# Nanobody edits against the naphthalene 1,2-dioxygenase system ferredoxin subunit

Target: MTVLNKKQSFIYETKAWRIVMSWIGVCDAEQVQEDFPFSGNVEGKEIGVYLIDGEYYALEDVCPHAYALLSQGFVEDGKVECPLHEAVFDVKTGQCLHGPGGRNLNRYPVRVFENQIQITFVEETVA

Starting nanobody, numbered sequentially along the chain: QVQLVESGGGLVQAGDSLRLSCAASGRSVSKFTAAWFRQAPGKEREFVAAINRKDGNTYYADSVRGRFTISKDNAKNTVNLRMNSLKSEDTAIYYCAASAIWYSDLLRRPELYVYWGQGTQVTVSS

This is the structural model for those sequences.
């Protein structure tokens, strides 16, 4: 299994800020199945990658309530249920739908490039 | 959300066979890892058997391997435990449990199961 090792960057410029988006390799696309998401640490963040209706989604993986990896829980009808708690989140939006989670999940842009799942974190630079 | 109800326990003689059933509702048995645990008087709850929701592989405690068989019945939405060659040491309350966990090395850990039945008594006389 090969994770892309190099950063792919492009620049999106706004009035006061220059935003740099860098694509970071996560896993092979085959490692993500509809009932069995991928779970991994990407640059110090626990990330879950889901496949819903042919499209990939990337979310923070640690449940906001307490340490549990959401991608190890039940995935059904576009929702993920925490494996240790009753918290339920919408995978496409990160929205907390039920339970003690309390807040929505961070989402990350995701793409498939050369059969690899890649995500990005927004970086800001002052011009 | 999964509700689990065990049945099929009873009093039997050593050497007999018995079949436990665990009726599930709220979620298809195909969608969760199922396990049986048991607890004898004065002892801690111990792992008996599990069936992995991802690949259908089965796992057994050494004390029951070759005698017990865990299976799922999708049509009835049940988890079953066929117990052959019963011994007095098998006397216990048997619990059905369900989890989303599918990593094979974690299936024996009772703290990783979220849904539990109330148990059914199996008593094996010598």
């Amino acid at each position: 299994m090969t994770v892309l090792n190099k950063k792919q960057s492009f620049i999106y410029e706004t009035k006061a800020w220059r935003i740099v988006m860098s694509w970071i390799g996560v896993c092979d696309a085959e490692q993500v199945q509809e009932d069995f998401p991928f779970s991994g640490n990407v640059e110090g963040k626990e990330i879950g990658v889901y496949l819903i209706d042919g499209e990939y989604y990337a979310l923070e993986d640690v449940c906001p309530h307490a340490y549990a990896l959401l991608s190890q829980g039940f995935v059904e009808d576009g929702k993920v249920e925490c494996p240790l708690h009753e918290a339920v989140f919408d995978v496409k939006t990160g929205q907390c739908l039920h339970g003690p989670g309390g807040r929505n999940l961070n989402r990350y842009p995701v793409r498939v490039f050369e059969n690899q799942i890649q995500i990005t974190f927004v970086e800001e630079t002052v011009a | 959300q999964v509700q689990l109800v065990e049945s099929g326990g009873g009093l039997v003689q050593a050497g007999d066979s018995l079949r436990l059933s665990c009726a599930a509702s709220g979620r298809s048995v195909s969608k969760f890892t199922a396990a049986w645990f048991r607890q004898a008087p004065g002892k801690e709850r111990e792992f008996v058997a599990a069936i992995n929701r991802k690949d259908g592989n089965t796992y057994y405690a050494d004390s029951v391997r070759g005698r017990f068989t865990i299976s799922k019945d999708n049509a009835k939405n049940t988890v079953n435990l066929r117990m052959n060659s019963l011994k007095s040491e098998d006397t216990a309350i048997y619990y059905c449990a369900a989890s989303a966990i599918w990593y094979s090395d974690l299936l024996r850990r009772p703290e990783l199961y979220v849904y539990w039945g109330q148990g059914t008594q199996v008593t094996v006389s010598s």

All structures and binding outcomes here are computed predictions, not experimental measurements.

## The stretch of CDR3 beside target Phe74

What does the binder edit Ala100→Ser do in CDR3?

Predicted binding is stronger. Alanine rests against the target's Gly73 and Phe74. Serine keeps both contacts and adds a hydrogen bond to the backbone of target Gln72, probably because its hydroxyl offers a polar partner with little extra bulk. Binder Ile101 also gains contact with target Gln72 and Pro83. This design becomes the baseline.

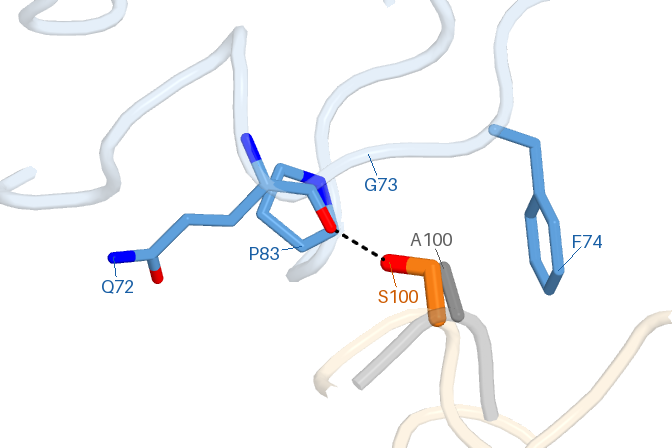
Ala100→Ser beside target Gln72, Gly73, Phe74 and Pro83, with the old side chain gray, the new one orange and target residues blue. Only one of the repeated predictions is pictured each time, with dashes for its possible hydrogen bonds; only those that persist from model to model count as bonds in the text.

How does Ser99→Thr, one position earlier, fare?

It strengthens predicted binding and joins the baseline. Both side chains only graze the target's Phe74, so the contacts do not explain the gain. Threonine keeps the hydroxyl and adds a methyl group, which might steady the loop.

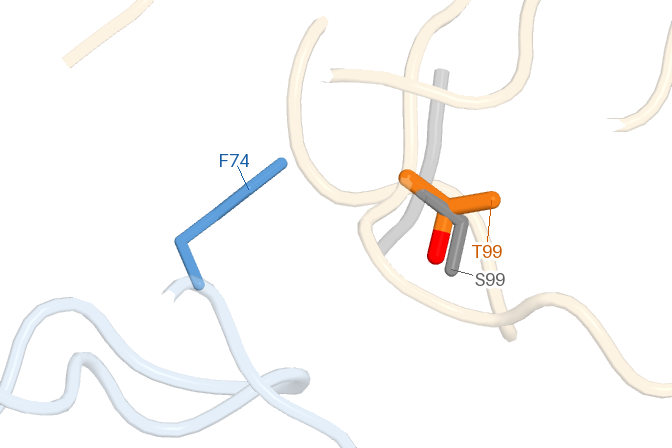
Ser99→Thr near target Phe74.

## CDR2 and target Phe36

What happens when Arg53→Lys in CDR2 is paired with Thr99→Val?

Predicted binding is far weaker, and the complex can no longer be modelled reliably. Binder Arg53 lay against target Phe36. Lysine keeps the charge but lacks the flat guanidinium group that suits an aromatic ring, while valine replaces the hydroxyl at 99 with a methyl. Either edit could be responsible, and neither is kept.

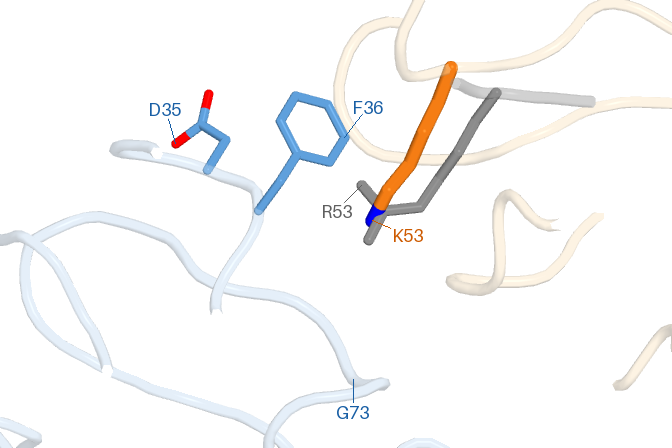
Arg53→Lys near target Asp35, Phe36 and Gly73.

What comes of Lys54→Leu on its own?

Binding is predicted to be weaker, so lysine stays. Both residues lean on the target's Phe36. The variant even gains a hydrogen bond from binder Arg53 to the backbone of target Asp35, and a contact between binder Tyr115 and target Phe74. The contacts therefore leave the loss unexplained, though lysine's charge may suit this acidic neighborhood.

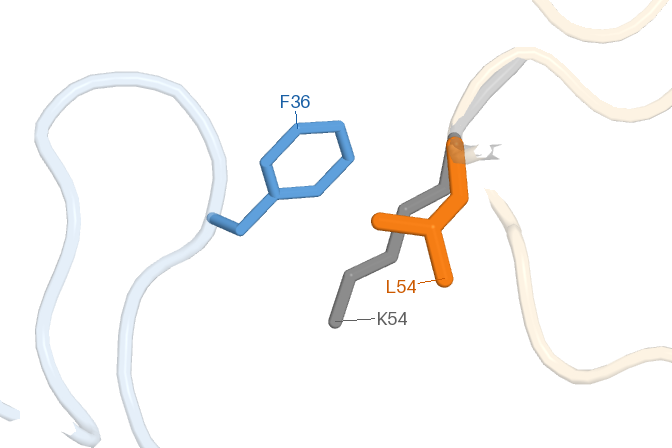
Lys54→Leu beside target Phe36.

And Lys54→Tyr together with Thr99→Ile?

This pair makes predicted binding far weaker, with no dependable binding geometry. A rigid ring replaces the flexible, charged chain that met target Phe36, and binder position 99 again loses its hydroxyl, this time gaining bulk. The trial cannot separate the two effects, and the baseline stands.

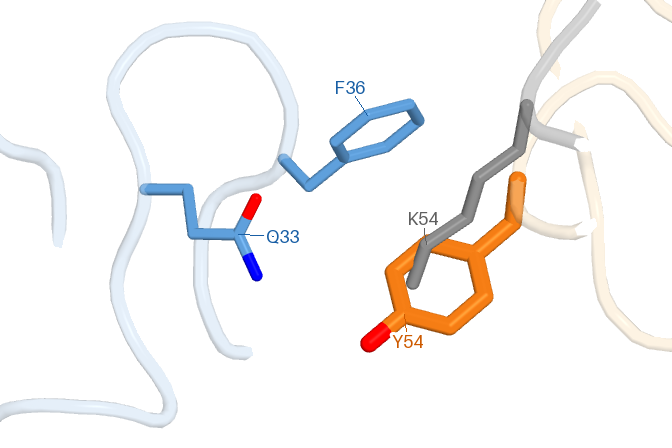
Lys54→Tyr near target Gln33 and Phe36.

## CDR3 at target Gln72

What is the effect of Tyr103→Pro?

Predicted binding weakens, and the edit is dropped. Proline still touches the target's Gln72, as tyrosine did. However, it restricts the backbone and has no amide hydrogen to donate, so the cost may lie in the shape of the loop.

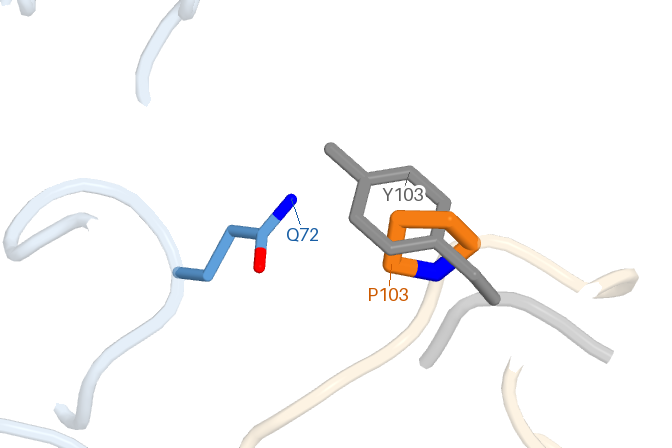
Tyr103→Pro beside target Gln72.

Where does Ser100→Glu lead?

It leads to far weaker predicted binding and an uncertain placement of the nanobody. Serine sat against target Gly73 and Phe74 while bonding to the backbone of Gln72. Glutamate is probably too long for that space, and it brings a negative charge toward an acidic target. Serine stays.

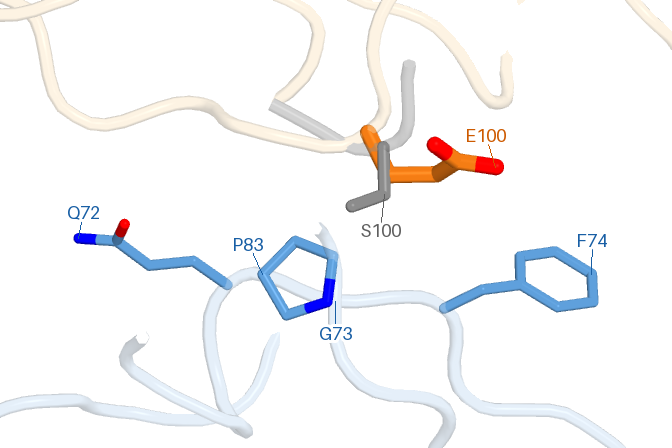
Ser100→Glu with target Gln72, Gly73, Phe74 and Pro83.

## CDR1 and CDR3 around target Phe74

How does the design respond to Phe32→Ala in CDR1?

Predicted binding becomes far weaker. Alanine still reaches the target's Phe74, but a methyl group covers much less surface than a phenyl ring. The ring probably supplies substantial packing and may also brace the binder's loops. The baseline keeps it.

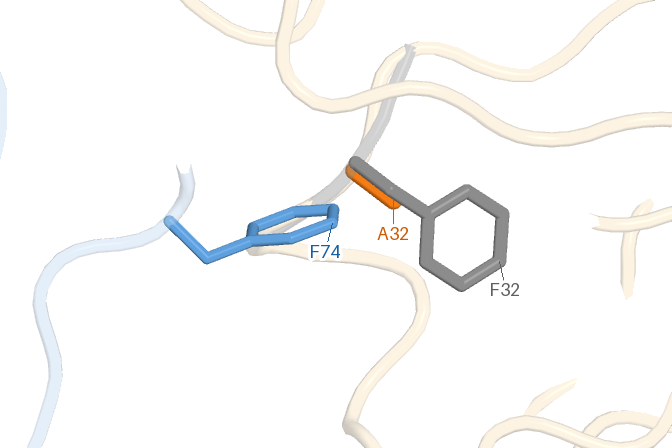
Phe32→Ala beside target Phe74.

What about Arg27→Asp in CDR1, combined with Thr99→Val?

The prediction is far weaker binding, with no trustworthy arrangement of the two proteins. Binder Arg27 rested on target Phe74 and formed salt bridges with target Glu76 and Glu81. Aspartate is shorter and would be expected to repel those glutamates. Because position 99 changes too, charge reversal cannot take all the blame. Both edits are discarded.

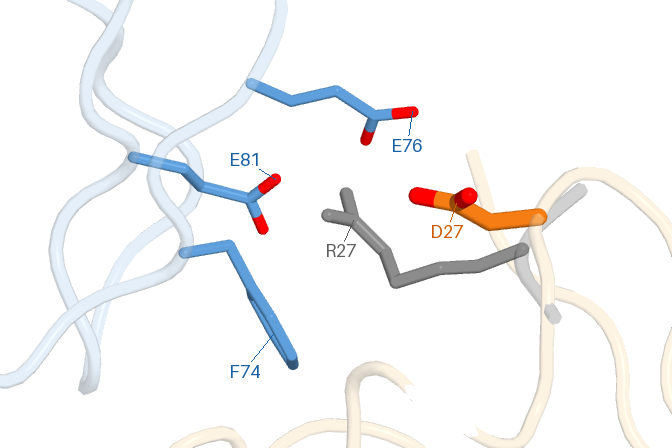
Arg27→Asp, laid onto the earlier design's pose, with target Phe74, Glu76 and Glu81.

Returning to CDR3, what does Ser100→Asn do?

It too gives far weaker predicted binding and no reliable complex. Asparagine is neutral and can form hydrogen bonds, yet it does not stand in for serine against target Gln72, Gly73 and Phe74. Taken with glutamate, this suggests a limit on size at this position. The baseline is unchanged.

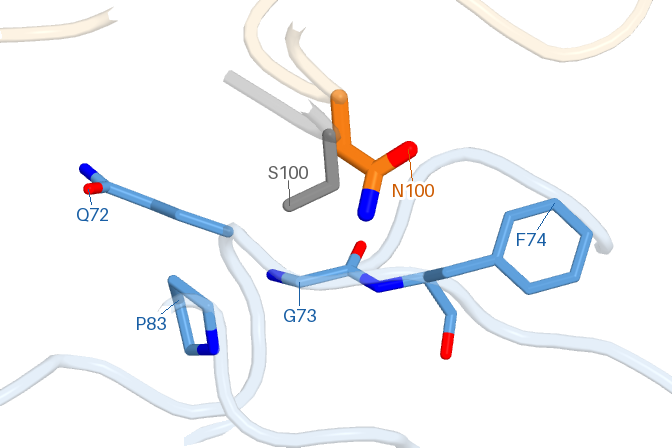
Ser100→Asn with target Gln72, Gly73, Phe74 and Pro83.

How does Arg27→Leu perform alone?

Binding is predicted to be far weaker, and the docking becomes uncertain. Leucine could in principle offer a nonpolar surface to target Phe74, but it cannot form arginine's salt bridges with target Glu76 and Glu81. This trial isolates position 27 and suggests that hydrophobic packing is not enough there. Arginine stays.

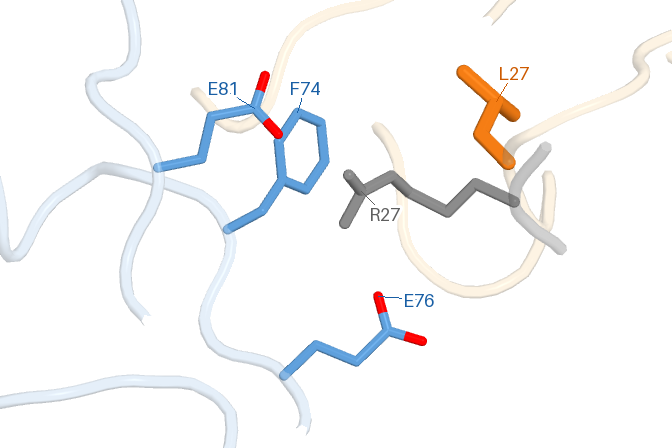
Arg27→Leu, laid onto the earlier design's pose, with target Phe74, Glu76 and Glu81.

What follows from Ser100→Ala, which restores the starting residue?

Predicted binding is weaker, so serine is retained. Alanine keeps the contacts with target Gly73 and Phe74 but loses the hydrogen bond to the backbone of Gln72. A new contact between binder Tyr115 and target Phe74 does not make up the difference. Small size appears to preserve the fit, with the hydroxyl adding to it.

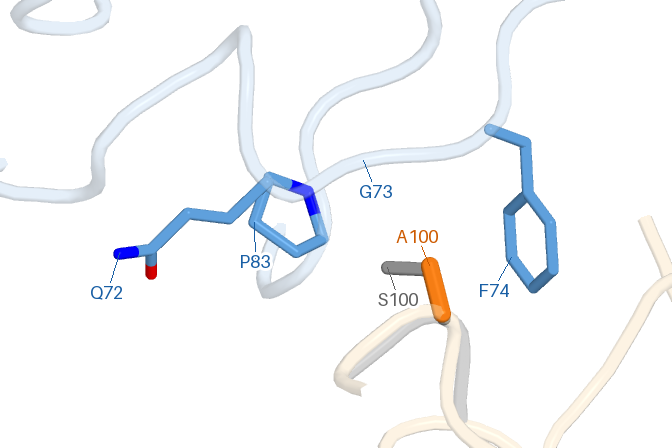
Ser100→Ala with target Gln72, Gly73, Phe74 and Pro83.

What does Arg27→Thr bring?

Far weaker predicted binding results, again without a credible complex. Threonine is polar, but it is short and uncharged, so it is unlikely to span target Phe74 and reach Glu76 and Glu81. Every replacement tried at binder position 27 removes both length and positive charge, and either may matter. The baseline keeps arginine.

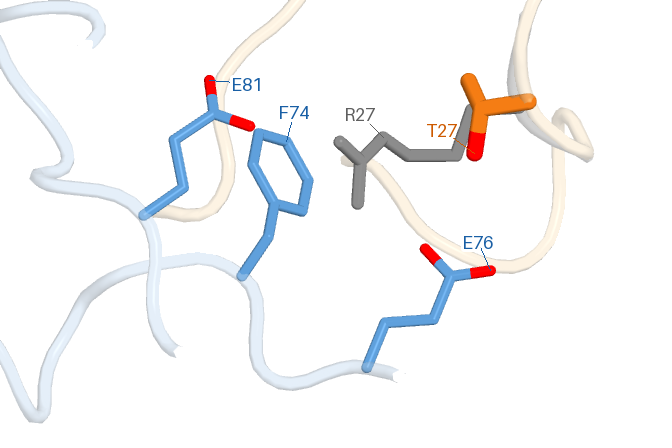
Arg27→Thr, laid onto the earlier design's pose, with target Phe74, Glu76 and Glu81.

## CDR3 and the target's Glu81 to Glu86 segment

What happens with Glu111→Ile?

The edit weakens predicted binding and is not kept. Glutamate and isoleucine each only brush the target's Leu84, so the nonpolar side chain finds no real packing. The contacts do not account for the decline; glutamate may support the binder's own loop or simply suit an exposed position.

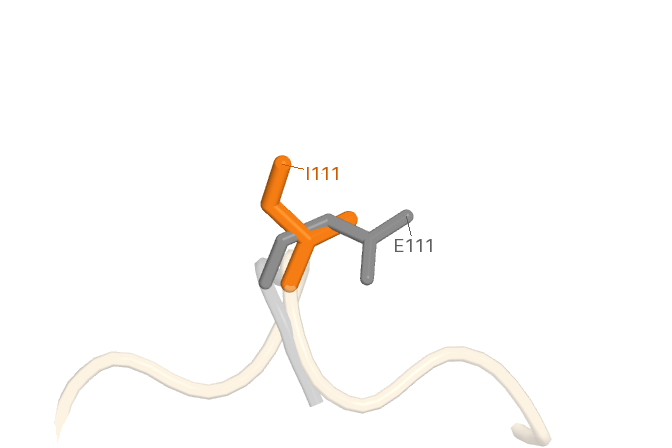
Close-up of Glu111→Ile, with no target residue near enough to be drawn.

How do Tyr103→Asn and Val114→Leu fare together?

Predicted binding is far stronger, and both edits enter the baseline. Where tyrosine lay against target Gln72, Asn103 now hydrogen-bonds to that residue through its own backbone. The longer Leu114 keeps valine's contact with target Leu84 and also reaches Glu86.

Other contacts shift too. Binder Trp102 gains contact with target Pro37 and a hydrogen bond to the backbone of target Ser71. Binder Arg53 now touches target Phe74, while binder Lys31 loses its salt bridge with target Asp35. The loops seem to settle differently, though neither edit can be credited alone.

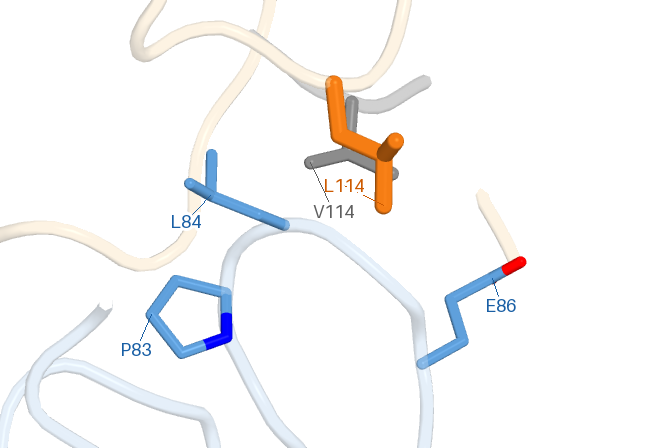
Val114→Leu with target Pro83, Leu84 and Glu86.

What is the result of Arg53→Phe with Tyr115→Arg?

The pair leaves predicted binding far weaker and the complex poorly defined. In the baseline, binder Arg53 touches target Phe36 and Phe74 and bonds to the backbone of Gly73, a bond that phenylalanine's side chain cannot make. Binder Tyr115 hydrogen-bonds to target Glu81 and Glu86 and rests against the latter. Arginine would complement their charge but has a different shape. Either edit may cause the loss, and neither is kept.

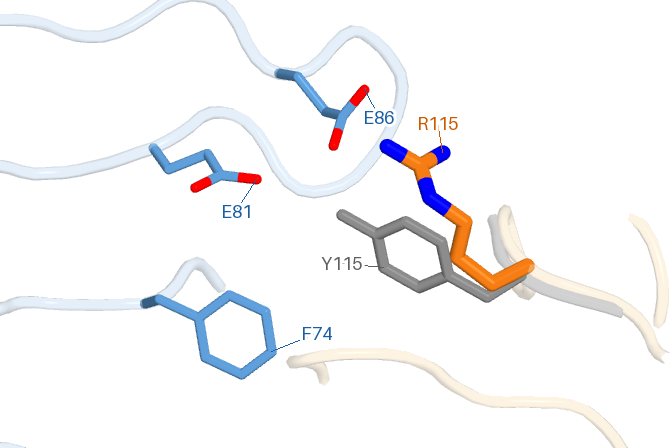
Tyr115→Arg, laid onto the earlier design's pose, with target Phe74, Glu81 and Glu86.

## The whole interface

The best design carries Ser99→Thr, Ala100→Ser, Tyr103→Asn and Val114→Leu. Its predicted binding is far stronger than that of the starting nanobody, and its interface is modelled with confidence.

Best design: QVQLVESGGGLVQAGDSLRLSCAASGRSVSKFTAAWFRQAPGKEREFVAAINRKDGNTYYADSVRGRFTISKDNAKNTVNLRMNSLKSEDTAIYYCAATSIWNSDLLRRPELYLYWGQGTQVTVSS

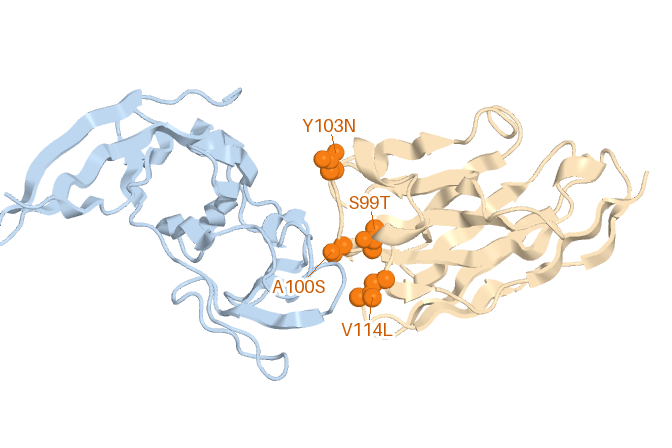
The whole final complex, with the target pale blue, the binder pale orange and side chains that differ from the start as orange spheres.

The predictions favor a binder that surrounds target Phe74. That calls for an aromatic ring at binder position 32 and a long, positive side chain at 27, where arginine also pairs with target Glu76. Position 100 suits a small residue, best of all serine, which bonds to the backbone of target Gln72. Threonine is preferred to serine at 99.

Around target Phe36, the predictions favor keeping binder Arg53 and Lys54. Binder Trp102 and Ile101, neither of which was varied, add packing against target Phe36 and Pro37 and against Gln72 and Pro83, respectively. Asn103 and Leu114 are favored as a pair, with binder Leu112 and Leu114 covering target Leu84 and binder Tyr115 bonding to target Glu81 and Glu86.

On the binder, the predictions argue against larger side chains at 100, shorter uncharged ones at 27, alanine at 32, proline at 103, leucine at 54 and isoleucine at 111. Valine or isoleucine at 99 and replacements at 53 or 115 also warrant caution, although they were tried only alongside other edits.